# Mutating a minibinder against a Plesiomonas DUF3168 protein

The starting design is a helical minibinder of 68 residues, and modelling cannot place it reliably anywhere on its target, a DUF3168 domain-containing protein from Plesiomonas shigelloides.

Target sequence, possibly one domain of the protein: MLDIHLKNDAERLTGLPVYPLQRPDDVNECIVYQVVSDFKPDTGLAGVSLITQRYQFKIISPSRVKTIETEKILLQAWEGLAHDKIDGYPVQFIARGGFTEDFDSQDAVWCRSRDFIVTHNEV

Starting design: GGRRRRRRLLRKFKELFEEYDEEFLEELRRHGVDVDSEDVVEAALRFVEEHPEFSVYRKPLEYIRRNA

Backbone model:
């Protein structure tokens, strides 16, 4: 499953804990990810194993600068990867996707979200 | 009274920005805002009102004002 490999690689690259969907209540510095959309081409041969998924990585910290630096680390490692591996998992291509930024007044943290569009063979 | 609230405002401002956002603090200083003033939150709110490129900082400043 690609999602666990992206999680493991993000933890290794950033040193931050990474959670699916939602962070624990007491954690104010971490990364949260989710699959936003998922496309499988309807082709007889090539399309059976090929999938493109949009992953959103939301970087959370009381430090805006930390969220910016953390996004840079992920972009430098993942954007433009072609025919390579993430945590030992083969990926065909990774592109930069959408971006949002906000301040969460409930918890007094910055939230910096970057999408990555990942094409891989679902083996 | 008012002096105690103003001290809490400055303290919360420093807790949120001093350790974590030196770039914003430098822009405030460059524009004549005394970041060590007990009036810093109101001065910073006026600054972001006049400089829309820094509007991202309105929410954290309002958070500090509301929670002091």
């Amino acid at each position: 499953m690609l999602d666990i490999h992206l999680k493991n690689d993000a933890e290794r690259l950033t040193g931050l804990p990474v959670y699916p969907l939602q962070r624990p209540d007491d954690v104010n510095e971490c990364i949260v990810y989710q699959v936003v959309s998922d496309f499988k081409p309807d082709t007889g041969l090539a399309g059976v194993s090929l999938i493109t998924q949009r992953y959103q990585f939301k970087i959370i910290s009381p430090s805006r600068v930390k969220t910016i630096e953390t996004e840079k680390i992920l972009l430098q490692a993942w954007e433009g990867l072609a025919h390579d591996k993430i945590d030992g998992y083969p990926v065909q291509f990774i592109a930069r996707g959408g971006f949002t930024e906000d301040f969460d007044s409930q918890d007094a943290v910055w939230c910096r979200s970057r999408d990555f569009i990942v094409t891989h063979n679902e083996v | 009274g008012g002096r105690r609230r103003r001290r809490r405002l400055l303290r919360k401002f420093k807790e949120l920005f001093e350790e974590y956002d030196e770039e914003f603090l430098e822009e405030l200083r460059r524009h004549g805002v005394d970041v060590d003033s007990e009036d810093v939150v109101e001065a910073a709110l006026r600054f972001v009102e006049e400089h829309p490129e820094f509007s991202v900082y309105r929410k954290p400043l309002e958070y500090i004002r509301r929670n002091a």

All structures and binding effects here come from computation, not experiment. Mutations are always in the binder, and each design is built from and compared with the best so far, the incumbent.

## 1. Y57F, K59D

Problem: What happens when Y57F removes a hydroxyl and K59D reverses a charge, both in helix 4?

Solution: Predicted affinity falls. Neither this design nor the incumbent docks reliably, so contacts cannot explain the difference.

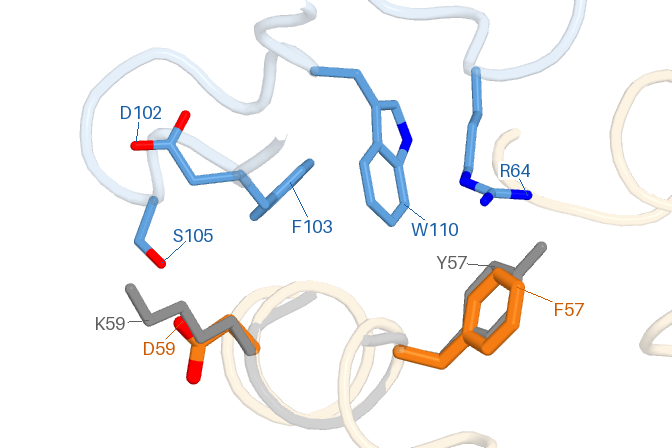
Y57F and K59D with target R64, D102, F103 and W110; in close-ups, old side chains are gray, new ones orange and target residues blue. These views use one predicted model apiece and draw its polar contacts as dashes; the discussion ignores those that don't recur across predictions.

## 2. Y20W, K59F

Problem: How does the binder fare with more aromatic surface, from Y20W in helix 1 and K59F in helix 4?

Solution: The pair is expected to hurt. Large rings can bury plenty of surface, but these bring no dependable binding mode to interpret.

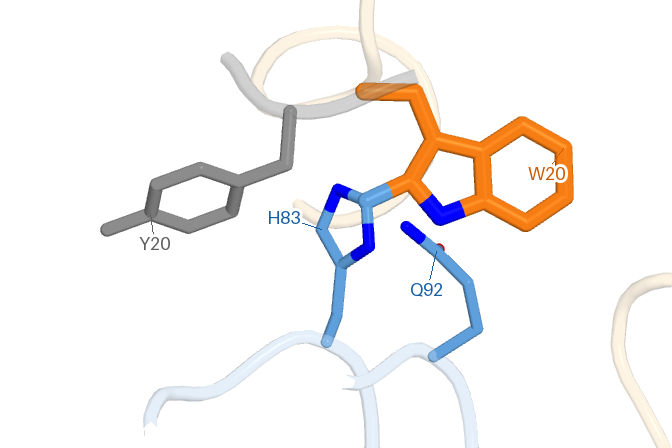
Y20W with target H83 and Q92, the old binder laid onto the new pose.

## 3. Y57L, K59A

Problem: What if Y57L and K59A put smaller, nonpolar side chains on helix 4?

Solution: Predicted affinity drops. The binder loses a ring and a positive charge, and its position remains too uncertain to say why that matters.

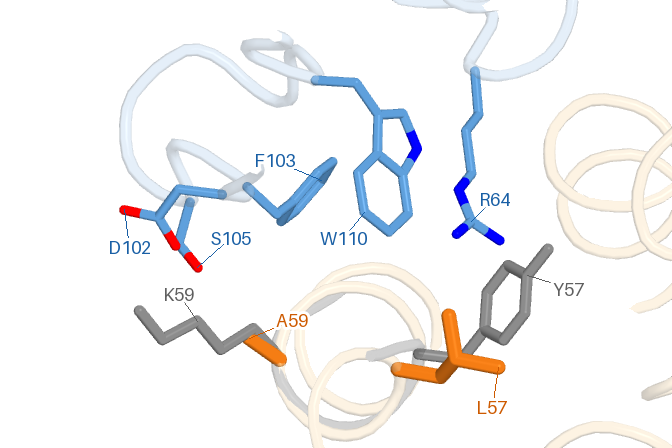
Y57L and K59A with target R64, D102, F103 and W110.

## 4. L16D, Y20K, D21S, K59H

Problem: What comes of charging helix 1 with L16D and Y20K, alongside D21S in the next loop and K59H?

Solution: These mutations are expected to hurt. Two hydrophobic side chains become charged, but with no trustworthy placement, no particular contact can be blamed.

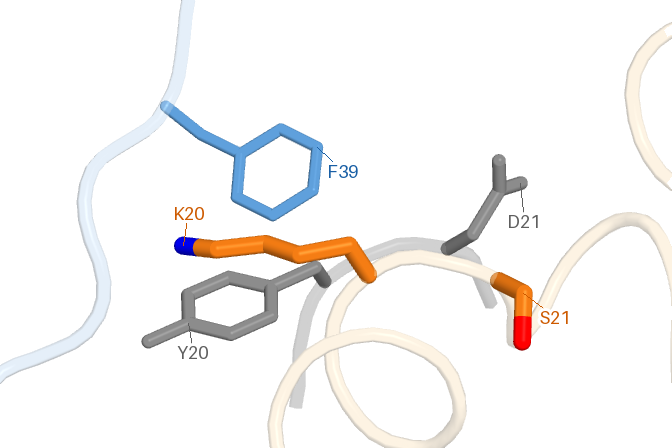
Y20K and D21S with target F39, the old binder laid onto the new pose.

## 5. Y20W, V56L, Y57F, K59Q

Problem: How does Y20W do in the company of V56L, Y57F and K59Q on helix 4?

Solution: Predicted affinity declines. The more hydrophobic surface still finds no clear site, leaving the result unexplained and the starting design as the incumbent.

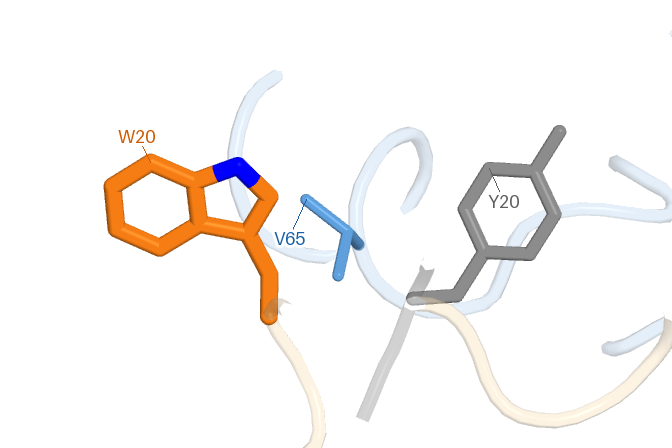
Y20W with target V65, the old binder laid onto the new pose.

## 6. D21N, E22P

Problem: What follows from D21N in the loop after helix 1 and E22P at the start of helix 2?

Solution: Predicted affinity rises sharply, and this design becomes the incumbent. The binder now has a well-defined place on the target. N21 hydrogen-bonds to target W110 and to the backbone of target P62 and R64. Asparagine's amide can both donate and accept hydrogen bonds, whereas charged aspartate only accepts, which may explain the fit.

P22 makes no lasting target contact, though it may stiffen the turn. The mutations arrive together, so neither earns sole credit.

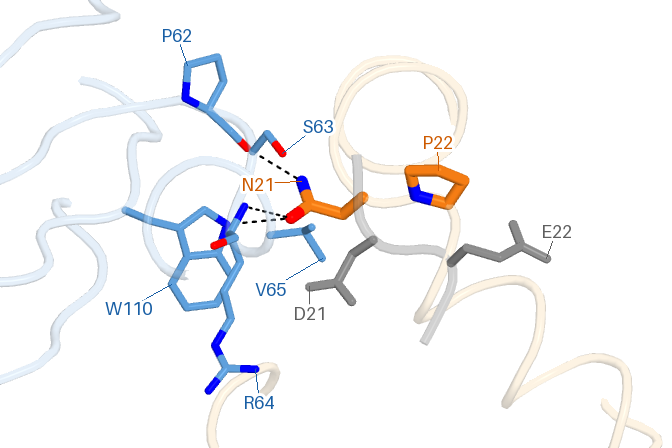
D21N and E22P with target P62, S63, R64, V65 and W110.

## 7. K59E, R66L

Problem: What is the effect of replacing two positive residues in helix 4 through K59E and R66L?

Solution: Predicted affinity falls. Binder K59 forms a salt bridge with target D102 and lies against target F103. E59 keeps the ring contact but loses the bridge, and like charges probably repel. L66 also gives up the arginine's faint contact with target S105.

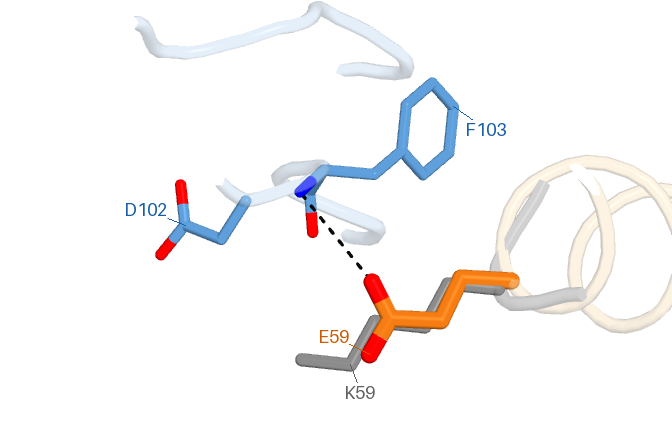
K59E with target D102 and F103.

## 8. E23K, Y57R

Problem: What about adding positive charge, with E23K in helix 2 and Y57R in helix 4?

Solution: The pair is expected to hurt badly, and the docking becomes unreliable. In the incumbent, E23 rests against target V65, and Y57 against target R64 and W110. An arginine at 57 would exchange aromatic packing for possible repulsion from R64, though E23K may contribute too.

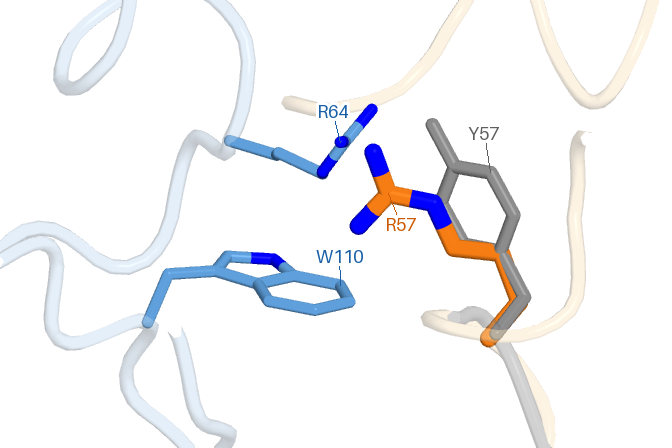
Y57R with target R64 and W110, the variant laid onto the earlier design's pose.

## 9. L16Y, Y20R, V56Q, R66K

Problem: How do L16Y and Y20R in helix 1 combine with V56Q and R66K in helix 4?

Solution: Predicted affinity falls steeply, and no clear pose survives. The incumbent's Y20 covers target P62 and S63, while its V56 meets target R64 and W110. More polar replacements may suit this packing poorly. L16 and R66 only graze the target, but their mutations cannot be cleared of blame.

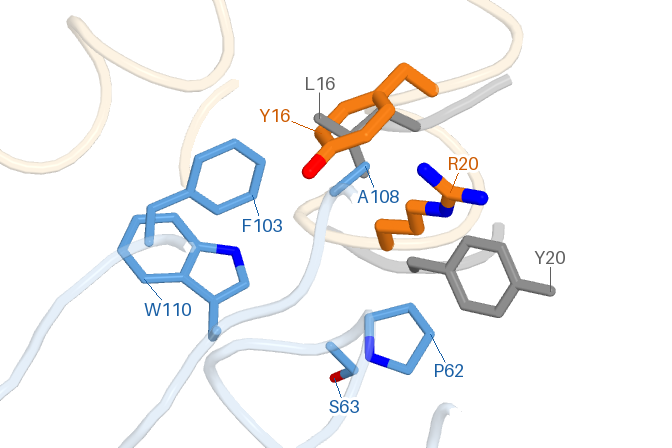
Y20R and L16Y with target P62, S63, F103, A108 and W110.

## 10. L9R, K12R, L16D, N21D

Problem: What happens when L9R, K12R and L16D alter helix 1 and N21D restores the loop's aspartate?

Solution: Predicted affinity plunges, and the placement is uncertain again. Binder L9 and K12 have no steady target contacts to lose. More plausibly, D21 cannot reproduce the asparagine's hydrogen bonds, and D16 brings charge where leucine brushes the nonpolar target residues P62, F103 and A108.

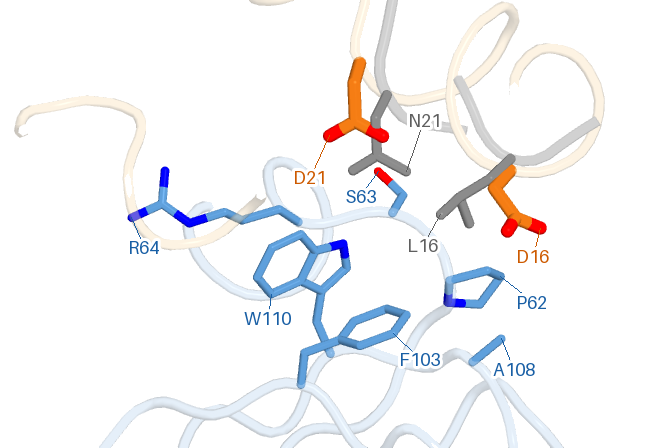
N21D and L16D with target P62, R64, F103, A108 and W110, the variant laid onto the earlier design's pose.

## 11. E23Q, P60V

Problem: What do E23Q, removing a charge from helix 2, and P60V, replacing a proline in helix 4, do together?

Solution: They are expected to hurt greatly, leaving no dependable pose. The incumbent's P60 nestles against target F103 and W110. Valine is also nonpolar, so proline's shape or backbone constraint may matter, although E23Q alters the contact with target V65 at the same time.

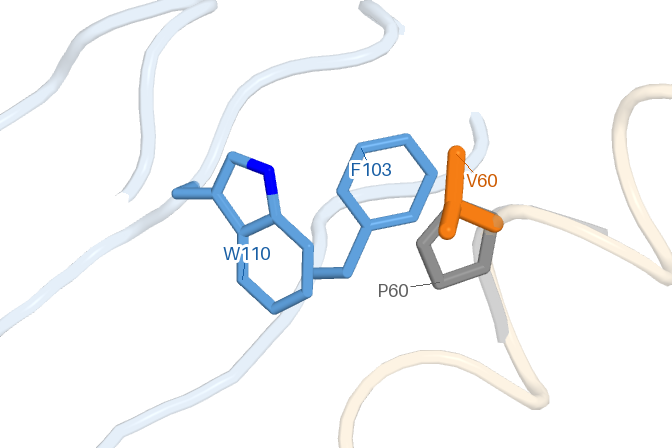
P60V with target F103 and W110.

## 12. E23V, V56E, Y63F, R66T

Problem: Where does E23V lead when combined with V56E, Y63F and R66T in helix 4?

Solution: Predicted affinity drops sharply, and the binder loses its defined position. V56E puts a charge where valine meets target R64 and W110, perhaps at a cost near the tryptophan. Y63F strips the hydroxyl from a ring lying against target F103, S105 and A108. Positions 23 and 66 also touch the target, so the cause stays open.

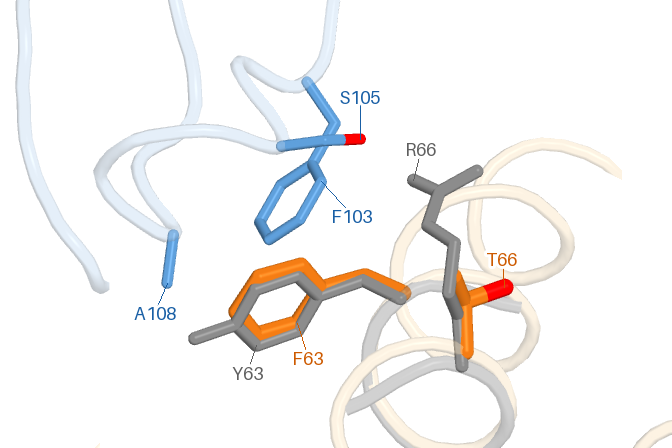
Y63F and R66T with target F103, S105 and A108.

## 13. I64V, R66E

Problem: What results from shortening one side chain with I64V and reversing a charge with R66E, late in helix 4?

Solution: Predicted affinity rises, making this the new incumbent. Position 64 of the binder has no steady target contact before or after, and E66 gives up the arginine's slight touch on target S105. Contacts do not explain the gain, which might come from within the binder.

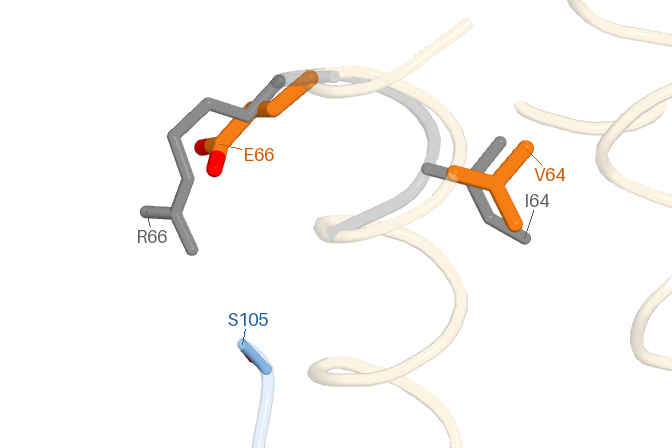
R66E and I64V with target S105.

## 14. V56I, P60Q

Problem: How does helix 4 respond to the larger side chains of V56I and P60Q?

Solution: Predicted affinity falls a long way, although the pose holds. I56 keeps valine's contacts with target R64 and W110 and also reaches target E101. Q60 still meets target F103 and W110. Touching the same residues need not mean fitting as well: flexible, polar glutamine may be a poor substitute for proline, or isoleucine may crowd the site.

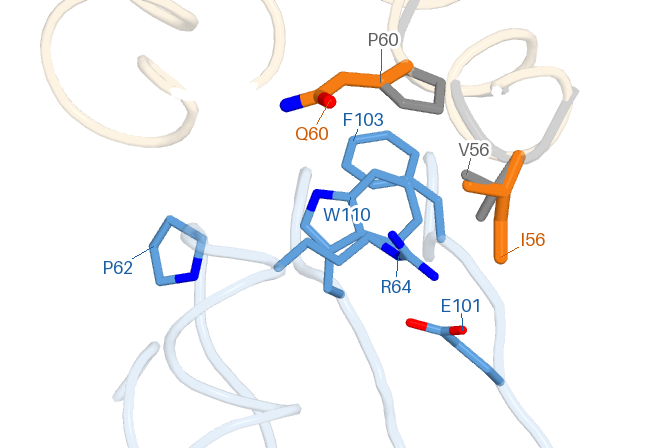
V56I and P60Q with target R64, E101, F103 and W110.

## 15. E23Q, Y57K, K59H, P60A

Problem: What if E23Q accompanies Y57K, K59H and P60A in helix 4?

Solution: The set is expected to hurt severely, and the pose becomes doubtful. Lysine at 57 would bring positive charge near target R64. Mostly neutral histidine is unlikely to keep the salt bridge to target D102, and alanine offers target F103 and W110 less surface than proline. Any of these, or E23Q, could contribute.

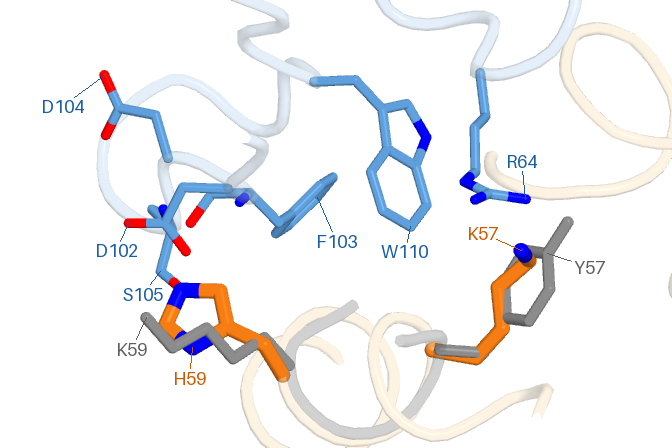
K59H and Y57K with target R64, D102, F103 and W110, the variant laid onto the earlier design's pose.

## 16. Y20S, Y57E, K59H, P60I

Problem: What is the effect of replacing two tyrosines, through Y20S and Y57E, along with K59H and P60I?

Solution: Predicted affinity falls heavily, with no reliable docking. The rings that cover target P62 and S63 and target R64 and W110 are gone, as are the bridging lysine and the proline at 60. Designs with either charge at 57 fare poorly, which suggests that its ring matters, though no design tests that alone.

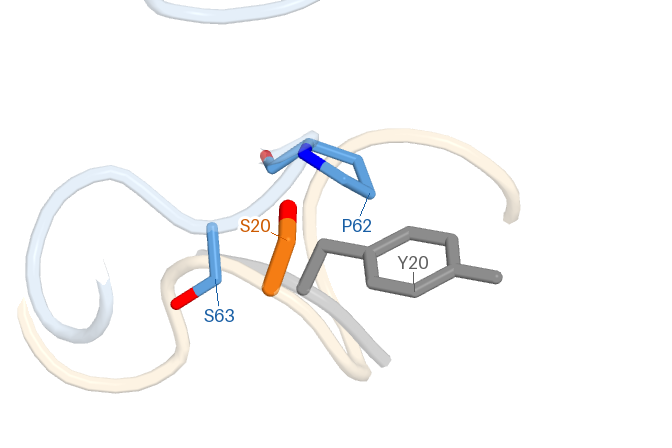
Y20S with target P62 and S63, the variant laid onto the earlier design's pose.

## 17. Y20V, V56S

Problem: What comes of trimming side chains in helices 1 and 4 with Y20V and V56S?

Solution: Predicted affinity falls, but the pose persists. V20 keeps the contact with target P62 and the backbone hydrogen bond to target S63, yet no longer packs against S63. S56 retains target W110 but loses target R64.

Elsewhere, binder L16 settles against target F103, while binder N21 loses its hydrogen bond to W110. The smaller side chains seem to loosen the fit beyond their own positions.

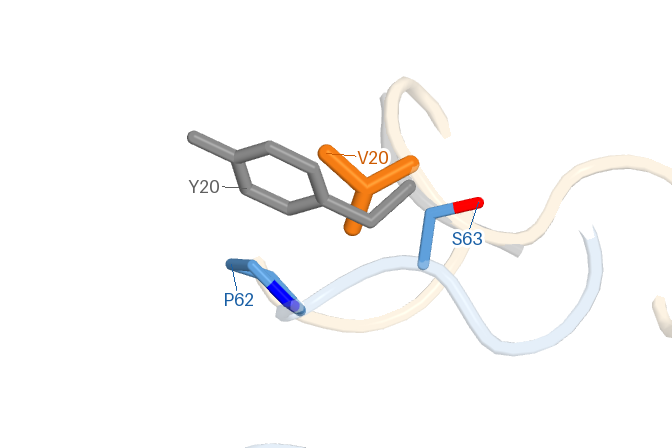
Y20V with target P62 and S63.

## 18. L16A, E23M, V56I, K59F

Problem: How does the binder do with four nonpolar replacements, L16A, E23M, V56I and K59F?

Solution: They are expected to hurt a great deal, and the placement turns unreliable. F59 cannot form a salt bridge with target D102, and A16 has less reach toward target F103 and A108. These are plausible costs, but the changes beside target V65, R64 and W110 at binder positions 23 and 56 may add to them.

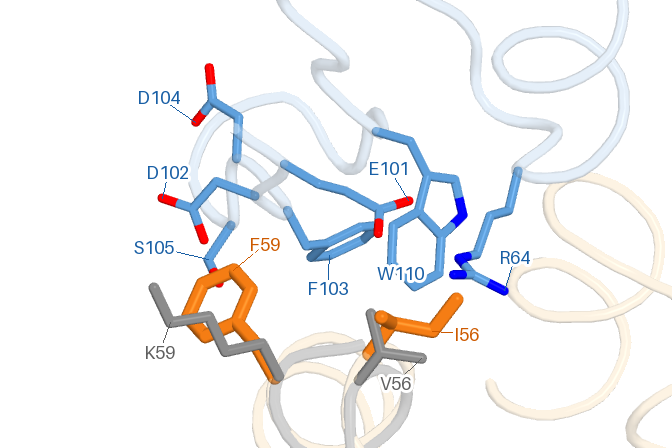
K59F and V56I with target R64, D102, F103 and W110, the variant laid onto the earlier design's pose.

## 19. G1S, L9E, L16F, V56P

Problem: What follows from G1S at the N terminus, L9E and L16F in helix 1, and V56P in helix 4?

Solution: Predicted affinity rises, and this design takes over as the incumbent. Where L16 only skims target P62, F103 and A108, F16 sits firmly against F103 and A108. P56 preserves the contacts with target R64 and W110, and its rigid ring may suit the start of a helix.

Binder Y20 stops packing against target S63, and positions 1 and 9 still make no steady target contact. Fuller packing at 16 is an attractive explanation, but no mutation is isolated.

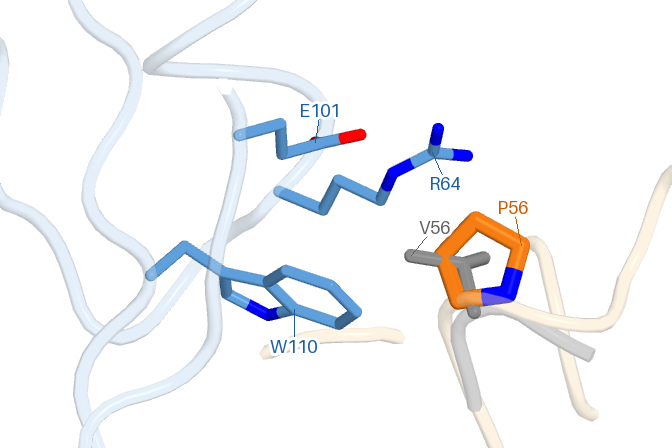
V56P with target R64, E101 and W110.

## What this target wants from a binder

Design 19 is the best overall, with a confidently modelled interface and predicted affinity far above that of the start. It carries D21N and E22P, then I64V and R66E, then G1S, L9E, L16F and V56P.

Final design: SGRRRRRRELRKFKEFFEEYNPEFLEELRRHGVDVDSEDVVEAALRFVEEHPEFSPYRKPLEYVRENA

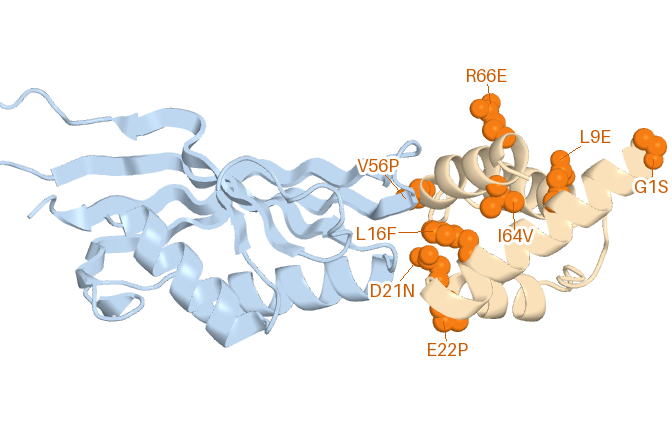
The whole final complex, with the target pale blue, the binder pale orange and side chains that differ from the start as orange spheres.

The predictions favor a binder that covers target F103 and W110 with rings and anchors itself to the backbone around target P62 to R64. Every design changes several residues, so preferences at single positions are inferences.

On helix 1, they favor phenylalanine at 16 against target F103 and A108, and tyrosine at 20 against target P62, with a backbone hydrogen bond to target S63. Next comes asparagine at 21, bonding to target P62, R64 and W110, followed by proline at 22 and by glutamate at 23 beside target V65.

On helix 4, they favor compact proline at 56 and aromatic tyrosine at 57 against target R64 and W110. Lysine at 59 pairs with target D102, proline at 60 fits against target F103 and W110, and tyrosine at 63 covers target F103 and A108.

The predictions disfavor designs that put charge at 16, 20 or 57, polar side chains at 56 or aspartate at 21, as well as those that replace the binder's E23, K59 or P60.